# Nanobody edits against a Hyphomicrobiales nucleotidyl transferase domain

The target was a polymerase nucleotidyl transferase domain-containing protein from Hyphomicrobiales.

Target sequence: MRRDELIEGILAEADAIRALGATALYIFGSRARDEARDDSDLDAYVDVAPERFGLVELVRLEDLLKSALQIEVQLSTRDALHPRLRARIEREAVRVL

Starting nanobody, numbered sequentially: QLQLVESGGGLVQAGGSLRLSCTASGFTNMMGWFRQGPGKEREFVASIWVGGSNKYYADSVKGRFTISRDNAKNTLYLQMNSLKSEDTAVYYCATQAYAYDSSSPSGGKVYWGKGTRVTVSS

Modelled complex:
């Protein structure tokens, strides 16, 4: 799936994503660079409304994206990004929502 | 890699009690319990935020189940009282954690335990 198709598929779910408590969604990694193999995971992270977003919402949001895009998704919150990589990930990330 | 080890499952009669435990081998942020019954999708049971003491429960278990955490032991508990046949499931511990040596390039992801089986007989 090309990056533009991924972005379109995510945007089609924008209301459901926000209903789960995500306030922004970013993609990064090989699919954000449009360099992914067909079997590559989608790397994404979200900003969240902390009063409304916990572990269950994270699991549900990951499942929503996997189902909508029919690819494996690795979803994180911003604060759980790997500490040694966070600044680089934030600089390369593409905001979708 | 972060590992989660559940224990405490077993066979119990309806109305009985069990206590599940889950020990994490590393730093965790949010922890929770999910379950998958026979022929059913995985469903949320309870979660706890490590930094804020907030606890959340599925409606089906409110008033019967209590989640708690011992931070010194890095252990999550689920006290299950007034068990019903509908509670029969494999119970999974889950956490969001940093992926320090994971094969995943994304960093923090949800890690799952292998599960512990709870069977409630009538």
């Amino acid at each position: 799936m090309r990056r533009d198709e991924l972005i379109e598929g995510i945007l089609a779910e924008a209301d459901a994503i926000r209903a789960l408590g995500a306030t922004a969604l970013y993609i990064f990694g090989s699919r954000a660079r449009d360099e992914a193999r067909d079997d590559s995971d989608l790397d994404a992270y979200v900003d969240v409304a902390p009063e409304r977003f916990g572990l269950v919402e994270l699991v549900r949001l990951e499942d929503l994206l996997k189902s909508a895009l029919q690819i494996e998704v690795q979803l994180s919150t911003r604060d759980a990004l790997h500490p040694r990589l966070r600044a680089r990930i934030e600089r390369e990330a593409v905001r979708v929502l | 890699q972060l590992q989660l080890v559940e224990s405490g499952g077993g066979l119990v009669q309806a109305g009985g009690s069990l206590r599940l435990s889950c020990t994490a081998s590393g730093f965790t942020n949010m922890m929770g319990w999910f379950r998958q019954g026979p022929g059913k999708e995985r469903e949320f049971v309870a979660s706890i935020w490590v930094g804020g003491s907030n606890k959340y429960y599925a409606d089906s278990v409110k008033g019967r189940f209590t989640i708690s955490r011992d931070n010194a032991k890095n252990t999550l508990y689920l006290q299950m009282n007034s068990l019903k046949s509908e509670d029969t499931a494999v119970y999974y511990c889950a956490t969001q954690a940093y992926a320090y040596d994971s094969s995943s390039p994304s960093g923090g992801k949800v890690y799952w335990g292998k599960g512990t089986r709870v069977t409630v007989s009538s």

All structures and binding effects were computed predictions, not experimental measurements.

## 1. Met31Tyr + Gly107Leu

In the starting binder, the first incumbent, Met31 grazed target Leu55 and Gly107 grazed target Ala80. Predicted affinity after these edits stood far below the incumbent's. No reliable binding mode emerged, possibly because the larger side chains lacked room.

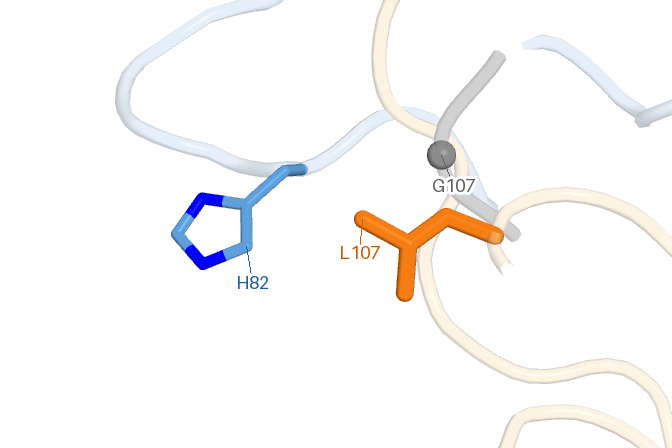
Gly107Leu near target His82, with the old side chain gray, the new one orange and target residues blue. In every panel, a dashed line is a polar contact in that particular model; a bond that most other predictions lack is treated as absent in the text.

## 2. Ser47Phe + Gln96Met

Binder Ser47 brushed target Leu55, while Gln96 rested against target Leu58 and Ala80 and hydrogen-bonded to Thr77. With both edits, the nanobody was predicted to bind much more loosely. Its placement became uncertain. Methionine cannot reproduce glutamine's hydrogen bonding, which may have contributed.

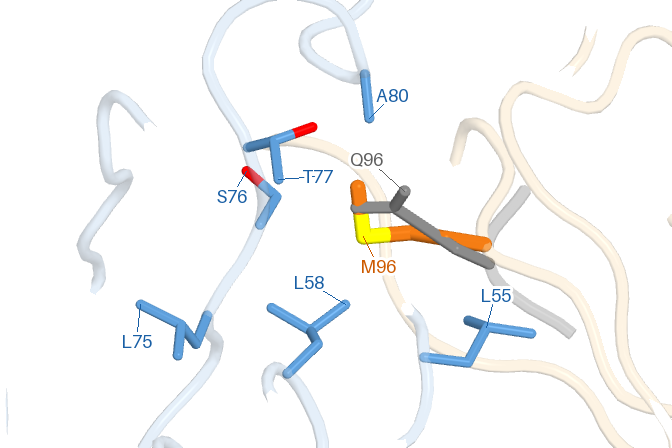
Gln96Met among target Leu58, Thr77 and Ala80.

## 3. Ala99Arg + Gly108Tyr

Binder Ala99 lightly touched target His82, and the Gly108 backbone hydrogen-bonded to target Ser76 and Ala80. For this pair, the prediction was much looser binding. No dependable complex resulted; a ring replacing glycine might have obstructed the close backbone approach.

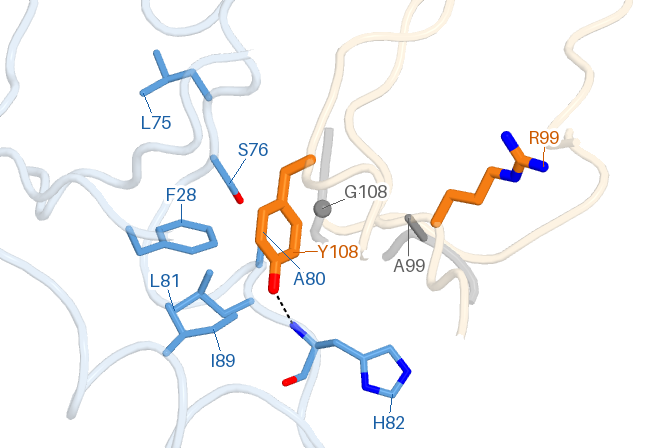
Gly108Tyr and Ala99Arg with target Ser76, Ala80 and His82.

## 4. Met30Phe + Tyr98Ala

Binder Met30 lay against target Gly54 and Leu55, and Tyr98 covered target Ala80, Leu81 and Pro83. The variant was expected to bind far worse. It could not be placed confidently, perhaps because alanine gave up the ring's broad surface.

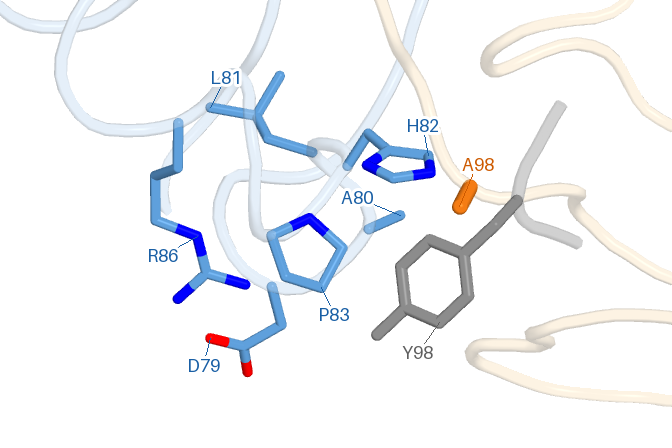
Tyr98Ala beside target Ala80, Leu81 and Pro83.

## 5. Met30Ser + Thr95Met

Binder Met30 contacted target Gly54 and Leu55, and Thr95 skimmed that same leucine. Computed affinity fell below that of the incumbent, still the starting design. The binding geometry was unresolved, though serine plausibly offered too little nonpolar surface.

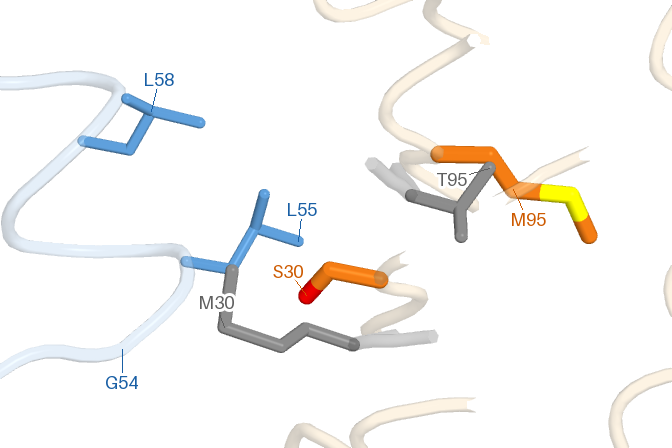
Met30Ser and Thr95Met near target Gly54, Leu55 and Leu58.

## 6. Gln96His + Pro105Ala

Binder Gln96 met target Leu58 and Ala80 and hydrogen-bonded to Thr77; Pro105 grazed target Phe28 and Asp43. Once edited, the binder was predicted to hold more tightly, and it became the incumbent.

His96 packed against target Leu58, Ser76 and Thr77 and hydrogen-bonded to the Leu75 backbone, while Ala105 only brushed target Asp43. Binder Asn29 gained contacts with target Thr77 and Asp79, and binder Tyr100 with target His82. A polar ring may have suited this partly polar, partly greasy patch, although neither edit was tested alone.

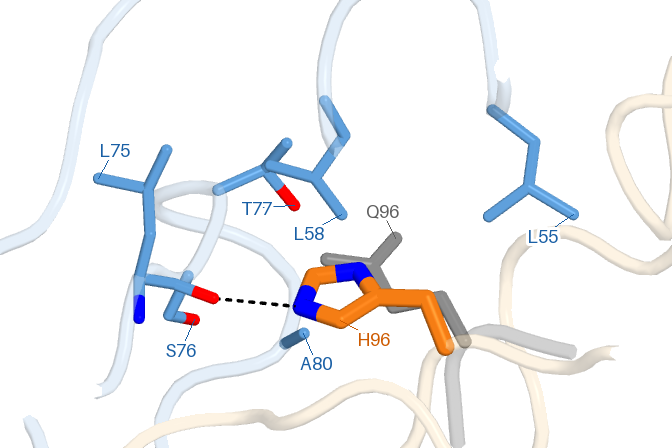
Gln96His among target Leu58, Leu75, Ser76 and Thr77.

## 7. Gly32Ile + Gly107Val

Binder Gly32 skimmed target Leu55, and Gly107 bordered target Phe28, Ser76, Ala80 and Leu81. Here the modelled binding was far looser. No convincing arrangement appeared, suggesting that branched side chains fitted poorly at one or both sites.

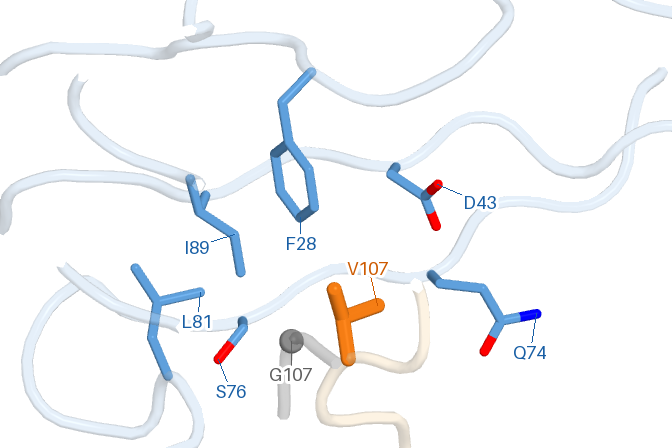
Gly107Val near target Phe28, Ser76 and Leu81.

## 8. Asn54Tyr + Val110Ile

Binder Asn54 hardly reached target Pro50, while Val110 sat against target Leu58 and Val59. This variant was expected to bind far better and became the incumbent.

Tyr54 lay against target Pro50 and Glu51, binder Trp49 also gained packing against that proline, and Ile110 kept valine's partners. Aromatic rings stack well on proline, and isoleucine may have covered the hydrophobic helix face more fully. Their contributions could not be separated.

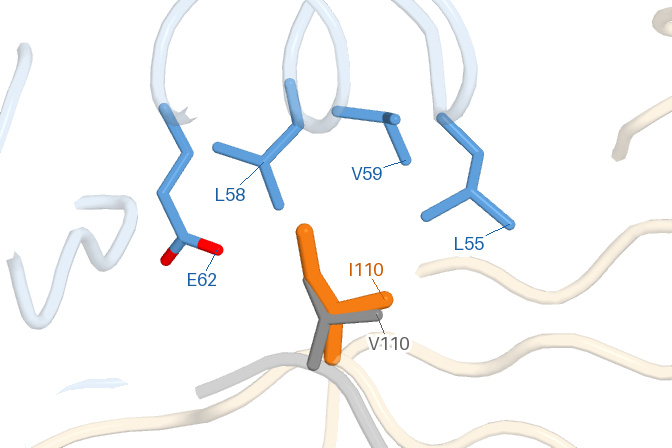
Val110Ile facing target Leu55, Leu58, Val59 and Glu62.

## 9. Tyr56Ile + Ala105Tyr

Binder Tyr56 hydrogen-bonded to the target's Pro50 backbone and lay along Glu51, Phe53 and Gly54; Ala105 had no steady partner. Predicted affinity dropped far below the incumbent's. Ile56 met target Arg52 and Phe53 without that bond, and Tyr105 made only glancing contacts. Binder Gly108 also lost its bond to target Ala80, so lost hydrogen bonding probably mattered.

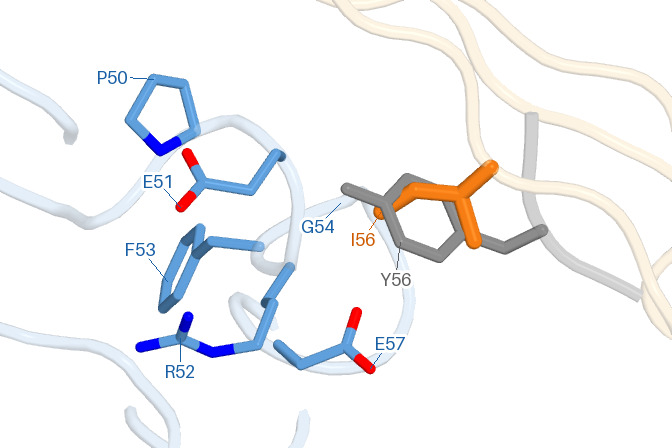
Tyr56Ile beside target Pro50 through Gly54.

## 10. Ser106Asn + Gly107Tyr

Binder Ser106 shared a backbone hydrogen bond with target His82, and Gly107 grazed target Ser76, Ala80 and Leu81. With these edits, computed binding loosened greatly. Tyr107 reached target Phe28 and hydrogen-bonded to Asp43, but binder Asn106 disengaged and Gly108 lost both backbone bonds. Accommodating the ring apparently cost more than it returned.

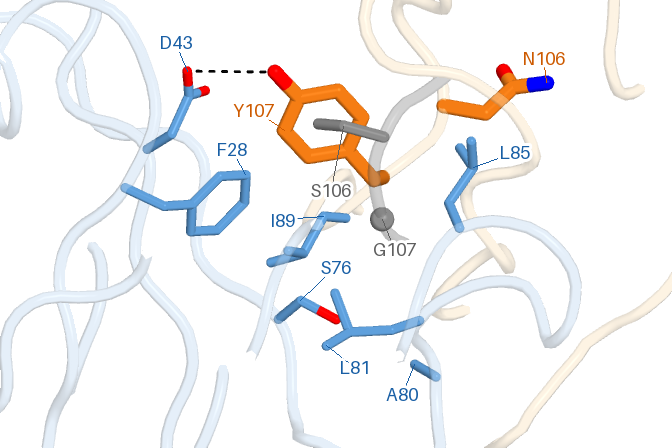
Gly107Tyr and Ser106Asn with target Phe28, Asp43, Ser76 and Ala80.

## 11. Met30Ile + Tyr56Trp

Binder Met30 touched target Gly54, Leu55 and Leu58, and Tyr56 hydrogen-bonded to the target's Pro50 backbone. For this combination, much weaker binding was predicted. Ile30 lost target Leu58, while Trp56 spread across target Pro50 through Gly54 without the bond. Binder Asn29 and Gly108 also lost hydrogen bonds, for which extra aromatic surface seemingly did not compensate.

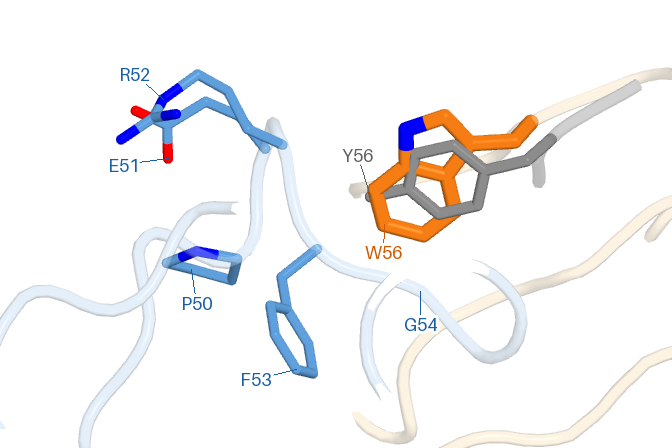
Tyr56Trp along target Pro50 through Gly54.

## 12. Phe27Arg + Gly107Asp

Binder Phe27 brushed target Asp79, and Gly107 skirted target Ser76, Ala80 and Leu81. The variant was modelled to bind far worse. The nanobody shifted: Arg27 met target Pro83, Asp107 found no steady partner, and binder Tyr98 left target His82 and Pro83. Either new charge could have prompted the move.

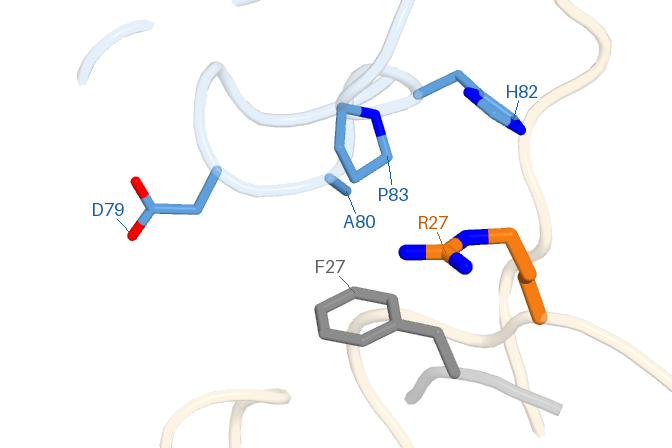
Phe27Arg near target Asp79 and Pro83.

## 13. Ser106Pro + Lys109Glu

Binder Ser106 bonded backbone to backbone with target His82, and Lys109 grazed target Gln74. Expected affinity stood far below the incumbent's. Pro106 kept the bond and added packing against target Phe28 and Ile89, while Glu109 still grazed target Gln74. The contacts did not explain the loss.

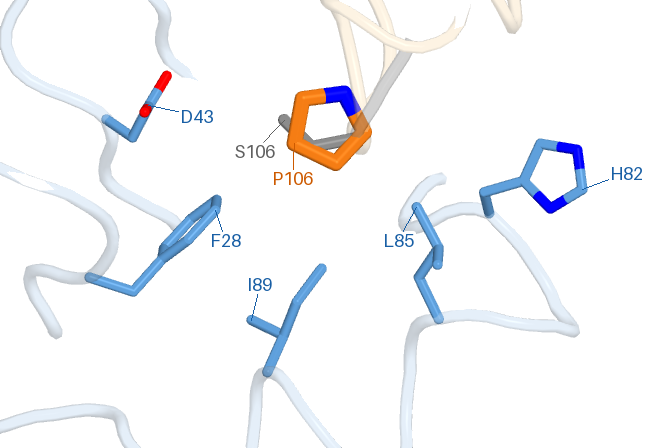
Ser106Pro with target Phe28, His82 and Ile89.

## 14. Ala94Phe + Tyr98Asn

Binder Ala94 scarcely touched target Leu55, whereas Tyr98 covered target Ala80, His82 and Pro83. Once changed, the binder was predicted to hold far more loosely. Its position was uncertain; crowding by Phe94 and loss of the tyrosine ring were both plausible causes.

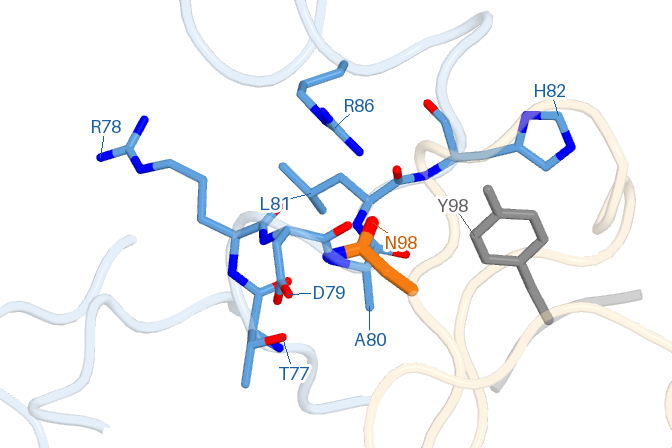
Tyr98Asn laid onto the incumbent's pose, near target Ala80, Leu81 and His82.

## 15. Tyr56Thr + Ile110Arg

Binder Tyr56 lined the target loop from Pro50 to Gly54, and Ile110 contacted target Leu58 and Val59. The prediction for this pair was much looser binding. Arg110 formed a salt bridge with target Glu62 but gave up Leu58. Thr56 merely brushed target Val56, and binder Trp49 lost its bond to the target's Phe53 backbone. These losses probably outweighed the new charge pair.

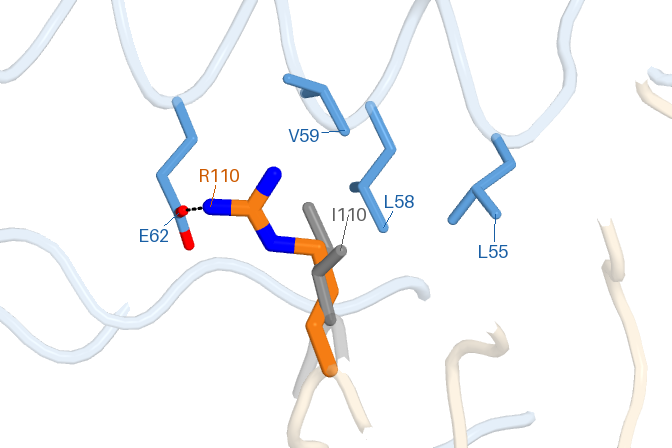
Ile110Arg facing target Leu58, Val59 and Glu62.

## 16. Asn29Leu + Gly108Asp

Binder Asn29 hydrogen-bonded to target Thr77 and Asp79, and Gly108 to target Ser76 and Ala80. The variant was expected to bind far worse. All those bonds vanished, leaving Leu29 against target Asp79 and Asp108 grazing target Gln74. Losses at either site could have been responsible, despite contacts gained elsewhere.

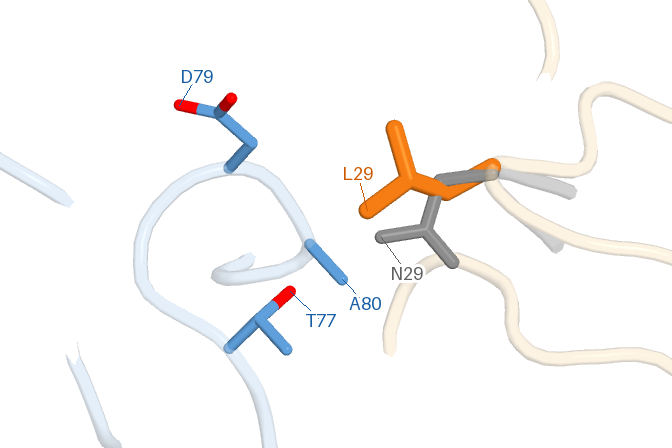
Asn29Leu beside target Thr77, Asp79 and Ala80.

## 17. Asn29Leu + Ala97Gly

The incumbent's Asn29 bonded to target Thr77 and Asp79, while its Ala97 had no stable contact. Predicted affinity rose above the incumbent's, and both edits were kept.

Leu29 rested against target Asp79, and Gly97 skimmed target Ala80. Binder His96 gained a hydrogen bond to target Thr77, perhaps replacing asparagine's, while binder Tyr56 and Tyr100 gained bonds to target Glu51 and His82, respectively. Glycine may have let the loop settle. Because variant 16 shared Asn29Leu, Gly108Asp was the likelier cause of that loss.

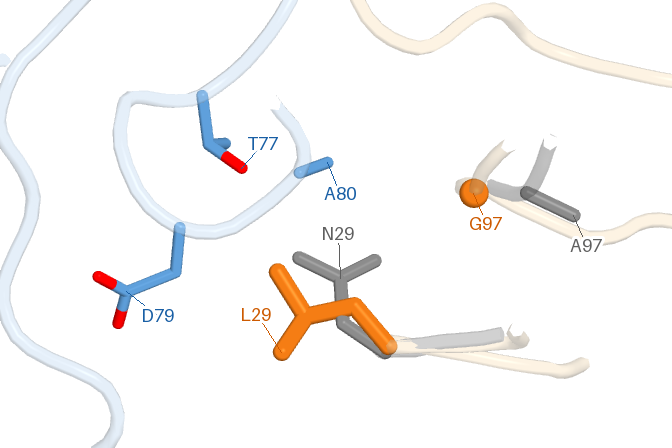
Asn29Leu and Ala97Gly near target Thr77, Asp79 and Ala80.

## 18. Leu29Phe + Ala99Asp

Binder Leu29 lay against target Asp79, and Ala99 brushed target His82. With these edits, the nanobody was predicted to bind more loosely. Phe29 additionally reached target Ala80, and Asp99 remained peripheral. Binder Tyr56 lost bonds to the target's Glu51 and Arg52 backbone, possibly outweighing the added packing.

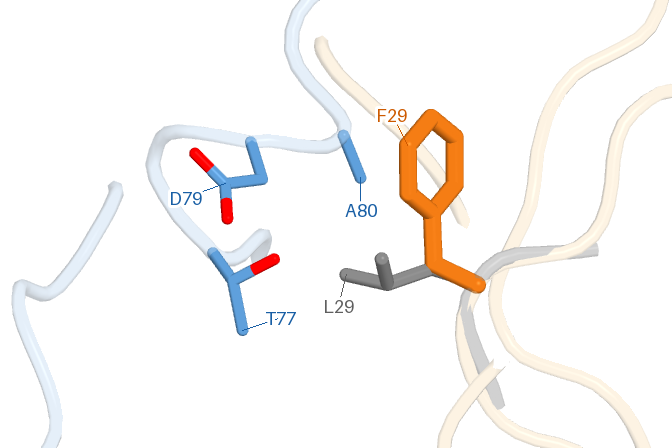
Leu29Phe beside target Thr77, Asp79 and Ala80.

## Final design and what the predictions favored

Variant 17 was the best overall, with predicted binding far better than the start. It carried Asn29Leu + Asn54Tyr + Gln96His + Ala97Gly + Pro105Ala + Val110Ile.

Final sequence: QLQLVESGGGLVQAGGSLRLSCTASGFTLMMGWFRQGPGKEREFVASIWVGGSYKYYADSVKGRFTISRDNAKNTLYLQMNSLKSEDTAVYYCATHGYAYDSSSASGGKIYWGKGTRVTVSS

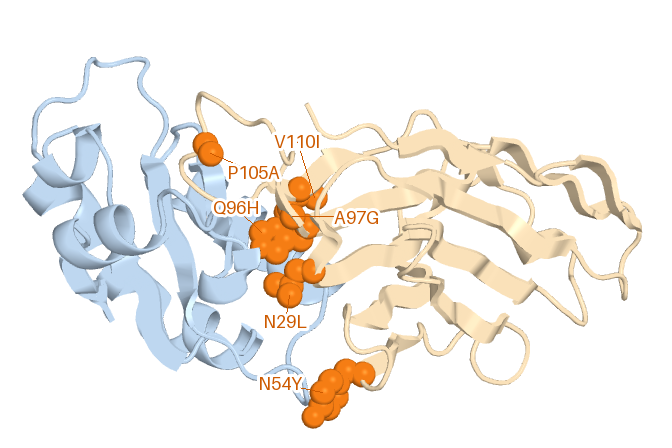
The final complex, with the target pale blue, the binder pale orange and changed side chains as orange spheres.

Since edits came in pairs, preferences at single positions were inferred. Against target Leu55, Val56, Leu58 and Val59, the predictions favored a hydrophobic binder surface of Met30, Phe34, Phe44, Ile110 and Trp112. Along the target loop from Val48 to Gly54, they favored binder aromatics Trp49, Tyr54 and Tyr56, the last combining packing with hydrogen bonds to the backbone.

Across target Ser76 to Pro83, they favored binder Leu29 for packing, a polar ring at His96, a broad aromatic at Tyr98 and glycines at 97, 107 and 108, with the Tyr100 and Gly108 backbones supplying hydrogen bonds.

The predictions argued against replacing binder Tyr56, Tyr98, Gly107 or Gly108, enlarging residues that only grazed target Leu55, or trading backbone hydrogen bonds for extra bulk or a salt bridge.